The target was the sugar 3,4-ketoisomerase QdtA cupin domain-containing protein from Nitrosomonadales, possibly just one domain of it. Its site combined strands, loops and a short helix.

Target sequence: MDKQLIQRVKLLDLVCNEDDRGSLVVIEEQDNLPFIPKRIFFINVHSSSSVRAGHSSSSEELIVAVNGAVTIDLDNGEQQISLRLEEKNKALWLRPGVWLKLTEFTPGTILLVAASILFSETQYFKKPQRLSVD

Starting binder, a nanobody: QVQLQESGGGLVQPGGSLRLSCAASGLIVRFAFASWYRQAPGKERELVATTQPAPSDTQYADSVKGRFTISRDNAKNTVSLQMNSLKPEDTAVYYCNLGGIFDDPDIEYWGQGTQVTVSS

Predicted starting complex, target first:
């Protein structure tokens, strides 16, 4: 079940099929992909002491821990929460302007990130921004 | 290891121009917040210009608006500050400041500074 954590932040369930050989996790427009991506990238983290981001942006983002786990601090300008993202069948959806910081990685964590606008068109801010409606 | 090397400072007459350059290694300028600061003798360091990876998002201190232009060259991995119509009050040490957008937000890198002197 999809869950709104705070305004402009949702945790989505991804389709996942598992058996003895492994798992298939699906990100598809009609079910669990809330925007059309213009950019997809991976973050591969070797050390648990890594800290990343500490910003908000003008893009929507979908974040999946395809391997490992991370703590995500989130701030929409009104509320702050922390989320442990550790299941590969969960996707964090951020609307534009939501601030995040990534901490407490397990070693070898891989995050998949999809974004709604090109990097060359993305604005980044050091603080949360109100860039979209609830 | 990140290293920033500033160049282009010097002595110039009022009304003159200088172009400062900041060459980065160990950090990709395309993926960084980029700023220039300056510090005059006896004063606190002040922000002069800042820009983001997106091409059009740039902010300037009011005292330099219309005279200074910050730019980046992603192919050369450099950040520049074009300074036109220089005034004696622009005399300062100028510092390049970079912070990785996808890195630790508490880590910023500074150059050694380059002296700009505007005098007759």
């Amino acid at each position: 079940m999809d869950k709104q954590l705070i305004q402009r932040v949702k945790l989505l369930d991804l389709v996942c099929n598992e058996d003895d050989r492994g798992s298939l996790v699906v990100i598809e427009e009609q079910d669990n992909l809330p925007f059309i991506p213009k950019r997809i990238f991976f973050i591969n983290v070797h050390s648990s002491s890594s800290v990343r981001a500490g910003h908000s942006s003008s893009s929507e983002e979908l974040i999946v821990a395809v391997n490992g786990a991370v703590t995500i601090d989130l701030d929409n300008g009104e509320q702050q929460i922390s989320l442990r993202l550790e299941e590969k069948n969960k996707a964090l959806w951020l609307r534009p302007g939501v601030w995040l910081k990534l901490t407490e990685f397990t070693p070898g964590t891989i995050l998949l990130v999809a974004a709604s606008i090109l990097f060359s068109e993305t604005q980044y801010f050091k603080k949360p921004q109100r860039l979209s409606v609830d | 290891q990140v290293q920033l090397q500033e160049s282009g400072g010097g002595l110039v007459q009022p009304g003159g121009s200088l172009r400062l350059s900041c060459a980065a290694s160990g950090l990709i300028v395309r993926f960084a917040f980029a700023s220039w600061y300056r510090q005059a003798p006896g004063k606190e360091r002040e922000l002069v210009a800042t820009t983001q990876p997106a091409p059009s998002d740039t902010q300037y201190a009011d005292s330099v608006k219309g005279r200074f232009t910050i730019s980046r060259d992603n192919a050369k991995n450099t950040v520049s500050l074009q300074m036109n119509s220089l005034k004696p009050e622009d005399t300062a040490v100028y510092y390049c400041n970079l912070g990785g957008i996808f890195d630790d937000p508490d880590i910023e890198y500074w150059g050694q500074g380059t002296q700009v002197t505007v005098s007759s």

Numbering runs sequentially along each chain, not by an antibody scheme. All structures and changes in binding were computed, and none was checked by measurement.

At the start, binder F31 (CDR1) and P53 (CDR2) lay against target F119 in the helix. Binder F33, Q52, I101 and F102 gathered around target Y124, while CDR3 residues D103 to P105 followed the target loop from V51 to G54. Binder D57 hydrogen-bonded to target Q123, and binder E108 paired with target K126. Each variant was made from the best design so far, called the baseline.

The swap D103→E was tried in CDR3, and predicted binding held about steady. Aspartate had made a backbone-to-backbone hydrogen bond with target A53, whereas the longer glutamate only grazed target V51, R52 and A53. Keeping the negative charge may have softened that loss. The baseline stayed.

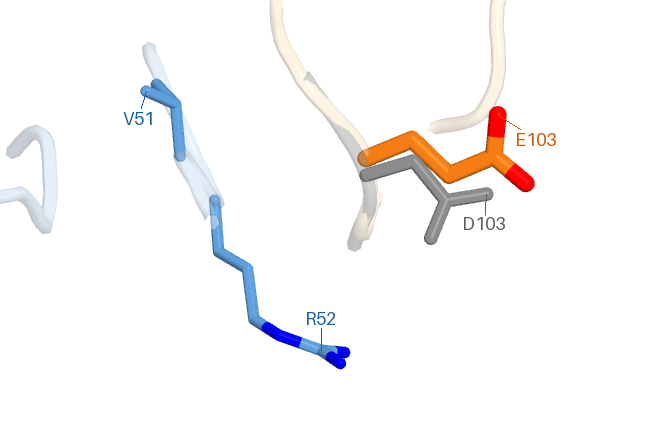
D103→E, with the old side chain gray, the new one orange, and target V51 and R52 blue. These views use one predicted model apiece and draw its polar contacts as dashes; the text follows the consensus of the predictions, so the two can differ.

With F33→Y, D103→I and D104→E together, the binder was predicted to bind far less tightly. The original residues had met target Y124, A53 and V51, respectively, the latter two through backbone hydrogen bonds. The variant could not be placed reliably, and no single swap could be blamed. All three were dropped.

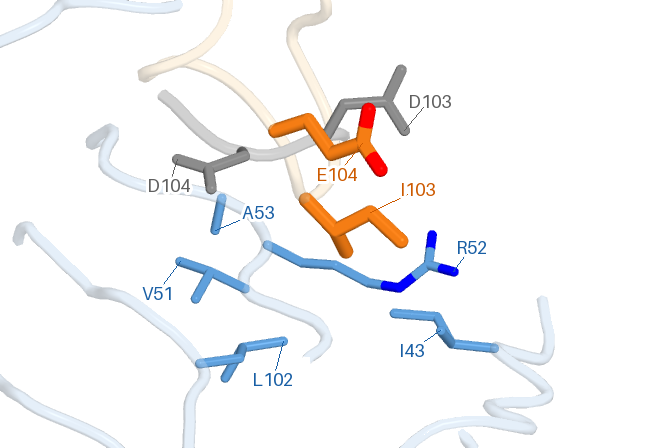
D103→I and D104→E laid onto the earlier pose, near target I43, V51, R52, A53 and L102.

A54→S in the binder's CDR2 left modelled binding roughly flat. Alanine had brushed target S120, E121 and T122, and serine stayed just as loosely beside S120 and T122. The added hydroxyl apparently found no useful partner, and alanine remained.

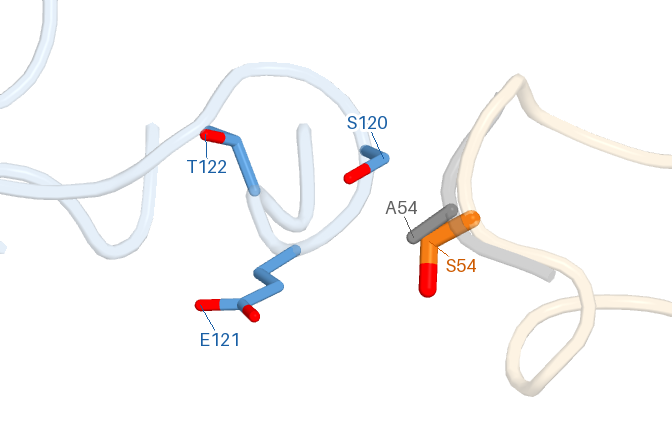
A54→S beside target S120, E121 and T122.

For F33→N in CDR1, computed affinity diminished versus the baseline. Phenylalanine had rested against target Y124, and with asparagine no dependable pose emerged. A small polar amide was probably a poor substitute for a ring beside this aromatic residue, and the swap was discarded.

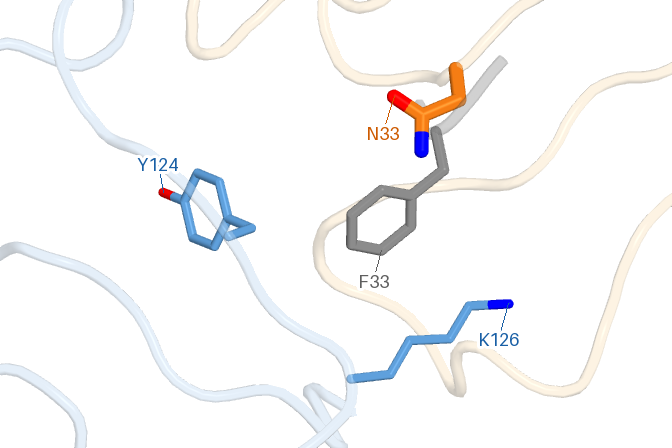
F33→N with target Y124 and K126.

When D104→V was made in CDR3, the binder was expected to bind worse. Aspartate had both touched target V51 and hydrogen-bonded to it, backbone to backbone. Valine branches close to the main chain and might have disturbed that geometry, but the variant's placement was too uncertain to tell. Aspartate stayed.

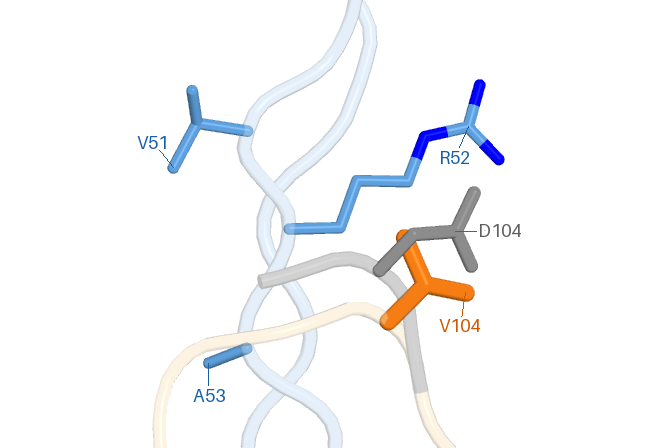
D104→V with target V51, R52 and A53.

Under F102→W in CDR3, predicted affinity moved upward. Phenylalanine had lain against target H55, F119 and Y124. Tryptophan kept H55, met A53, and reached the target's strands at F41, I43, E61, L100 and L102, while its backbone hydrogen-bonded to target R52. Neighbouring binder I101 picked up target F119. The larger indole ring seemed to fill a mostly hydrophobic pocket that phenylalanine had not reached. This variant became the baseline.

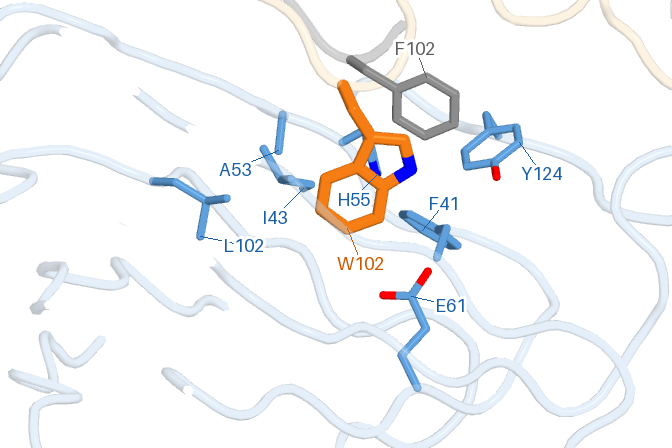
F102→W among target F41, I43, A53, H55, E61, L102 and Y124.

F33→W was tried in CDR1, and modelled binding rose. Where phenylalanine had contacted only target Y124, tryptophan extended along the same loop to F125 and K126. Taken with the asparagine result, this suggested that the loop rewarded a broad aromatic surface. W33 joined W102 in the baseline.

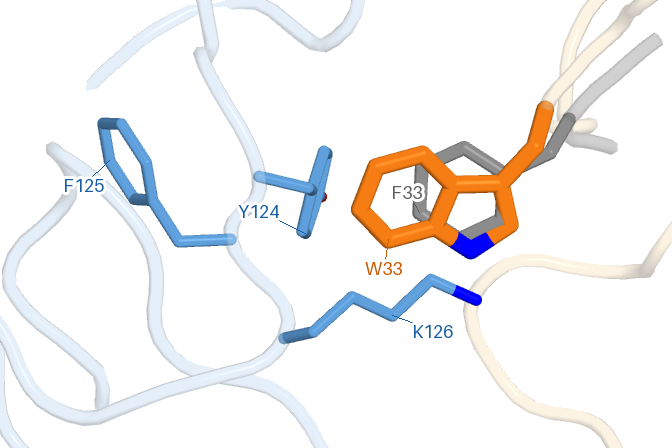
F33→W beside target Y124, F125 and K126.

With D104→G, the binder appeared in the model to bind less tightly. Glycine preserved the backbone hydrogen bond to target V51 but had no side chain to lay against it. Binder P105 also lost its hold on target R52 and A53, and the backbone bond from binder W102 shifted from target R52 to A53. Glycine's flexibility may have loosened this stretch of CDR3, and it was not kept.

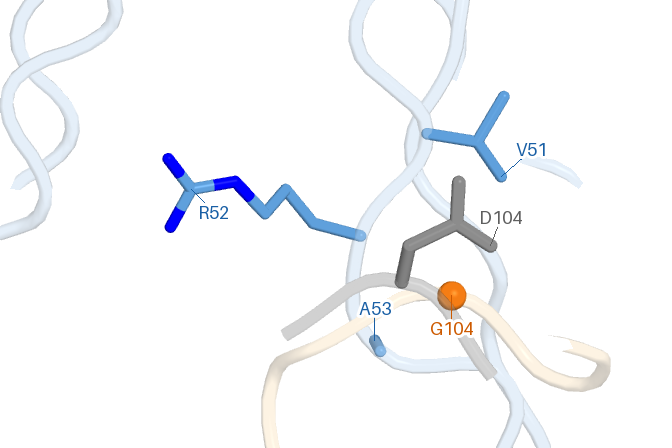
D104→G with target V51, R52 and A53.

Q52→F in CDR2 and I101→T in CDR3 sent predicted binding far below the baseline. Both original residues had pressed on target Y124. Glutamine had also hydrogen-bonded to that residue's backbone, and the isoleucine backbone to target H55. Phenylalanine lacks glutamine's amide and threonine offers less nonpolar surface, so either could have hurt. No trustworthy pose was available to clarify this, and the pair was rejected.

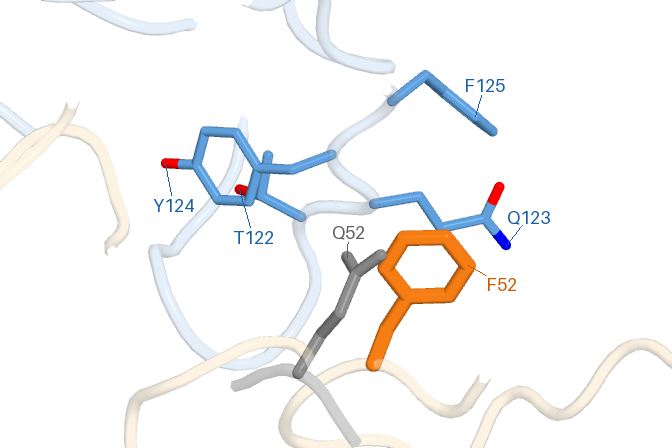
Q52→F near target T122, Q123, Y124 and F125.

For W33→F with I101→V, computed affinity was roughly retained. Returning to phenylalanine gave up target F125 and K126, leaving Y124. Valine kept the backbone bond to target H55 and sat against F119 and Y124. Since tryptophan had helped earlier, valine may have offset its removal, but valine was not tested alone. The baseline kept W33 and I101.

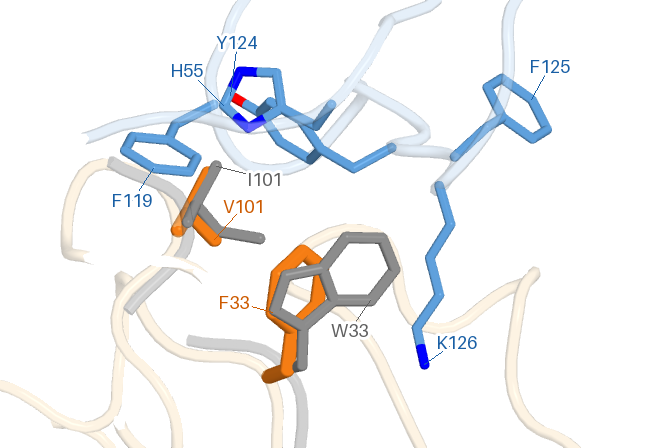
I101→V and W33→F with target H55, F119, Y124, F125 and K126.

When I28→R and R30→Y were made in CDR1, the binder was expected to bind better. Position 28 had no lasting contact with the target before or after. Arginine at 30 had none either, but tyrosine settled against target F119, and binder W102 gained a hydrogen bond to target Y124. The new aromatic contact was a plausible cause, although the swaps were not separated. Both were carried forward.

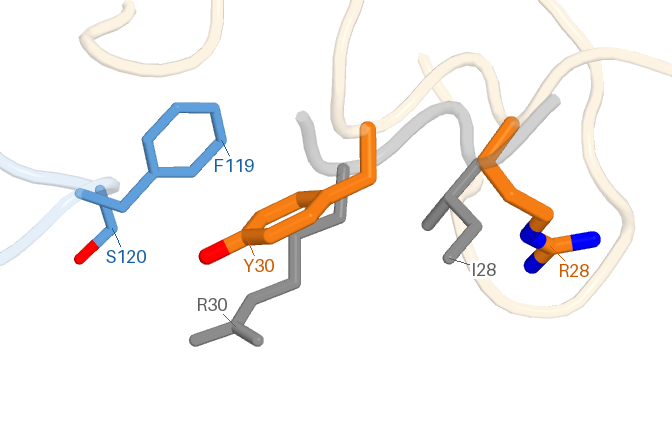
R30→Y and I28→R, shown with target F119 and S120.

Under D104→S, modelled affinity moved downward. Serine preserved both the backbone hydrogen bond and the contact with target V51. The losses lay on either side: binder D103 gave up a salt bridge it had by then formed with target R52, and binder P105 parted from target A53. Aspartate at 104 may therefore have helped to position its neighbours, and it stayed in the baseline.

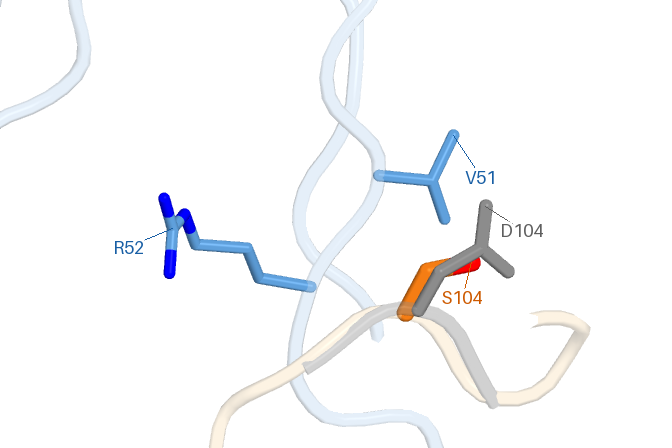
D104→S beside target V51 and R52.

D104→F and P105→A were tried together, and predicted binding dropped sharply. Phenylalanine touched target V51 and K101 but lost the backbone bond to V51. Proline had covered target V51 through G54, whereas alanine leaned only on G54 and made a backbone bond with A53. Binder W102 also lost its bond to target R52. Adding bulk while removing proline's rigid ring may have reshaped CDR3, and neither swap was kept.

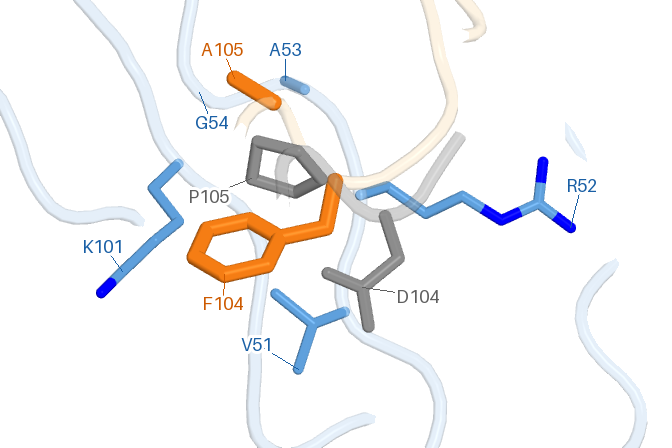
P105→A and D104→F with target V51, R52, A53, G54 and K101.

P53→T and P55→A in CDR2, together with G100→L in CDR3, put computed binding above the baseline. Threonine kept proline's contact with target F119 and added S120. Binder position 55 lost its faint touch on target S120, and binder position 100 made no consistent contact as either residue. Elsewhere, binder W102 gained packing against target V113 and Y124, while binder I101 lost its bond to target H55.

Replacing prolines and a glycine changes which shapes a backbone can adopt, so the loops may have resettled to seat the tryptophan better. No swap could be credited alone, and all three entered the baseline.

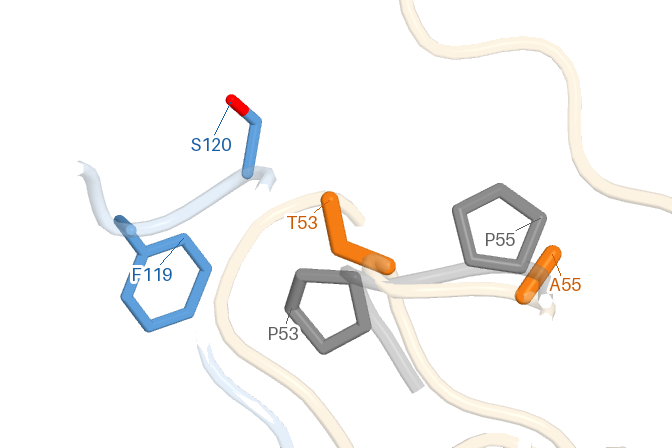
P53→T and P55→A near target F119 and S120.

For D103→K in CDR3, predicted affinity was greatly diminished. The backbone bond to target A53 survived, but aspartate's salt bridge with target R52 gave way to two positive charges close together. Repulsion was the likely cost, consistent with the earlier tolerance of negatively charged glutamate. Aspartate was retained.

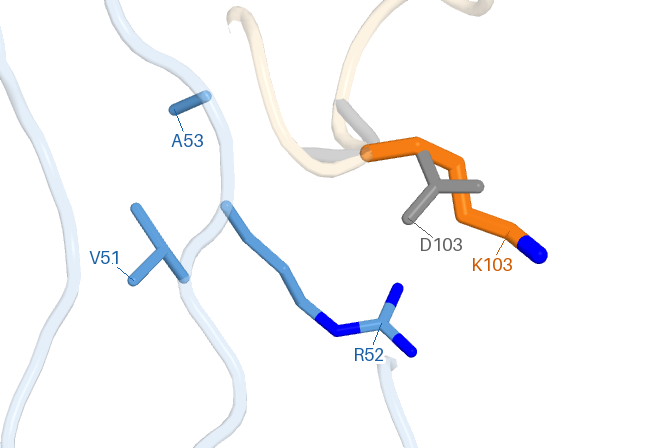
D103→K with target V51, R52 and A53.

When T53→N was made in CDR2, the binder was expected to bind worse. Like threonine, asparagine lay against target F119 and S120, and it even added hydrogen bonds to the target backbone at F119 and T122. The contacts did not explain the decline, and threonine stayed.

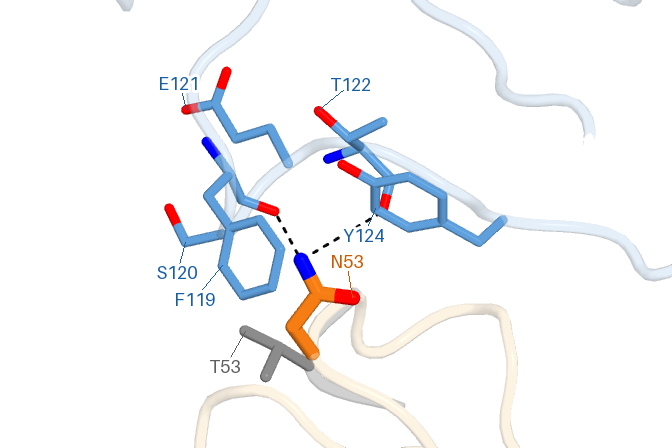
T53→N among target F119, S120, E121, T122 and Y124.

The best design overall carried I28→R, R30→Y, F33→W, P53→T, P55→A, G100→L and F102→W. It was predicted to bind far better than the start, with a confidently modelled interface.

Final sequence: QVQLQESGGGLVQPGGSLRLSCAASGLRVYFAWASWYRQAPGKERELVATTQTAASDTQYADSVKGRFTISRDNAKNTVSLQMNSLKPEDTAVYYCNLGLIWDDPDIEYWGQGTQVTVSS

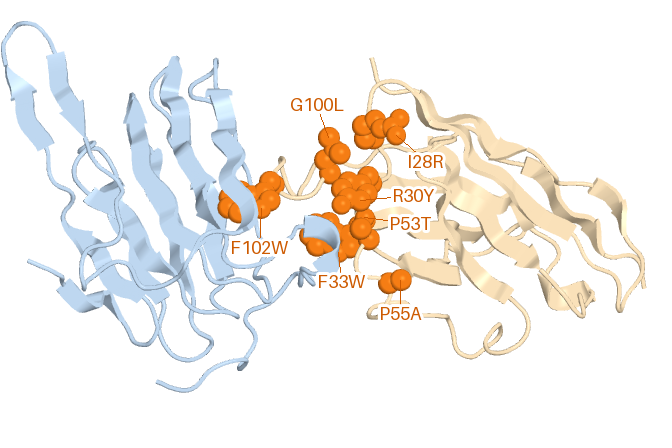
The whole final complex, with the target pale blue, the binder pale orange, and side chains that differ from the start as orange spheres.

The predictions favored a binder anchored by tryptophan at 102, reaching the largely hydrophobic strand residues around target F41, I43 and V113. They also favored aromatic and aliphatic cover for target F119 and Y124, supplied by binder Y30, F31, W33 and I101, with Q52 bonding to the target backbone. Tryptophan was preferred at binder position 33, although phenylalanine did about as well when paired with valine at 101. Along the target loop from V51 to G54, the preferred binder residues were an acid at 103 facing target R52, aspartate at 104, and the original proline at 105.

The predictions argued against lysine at binder position 103, asparagine at 33 or 53, and Q52→F combined with I101→T. Every variant that replaced binder D104 also fared worse, even when its own contacts survived, so that aspartate was best left alone.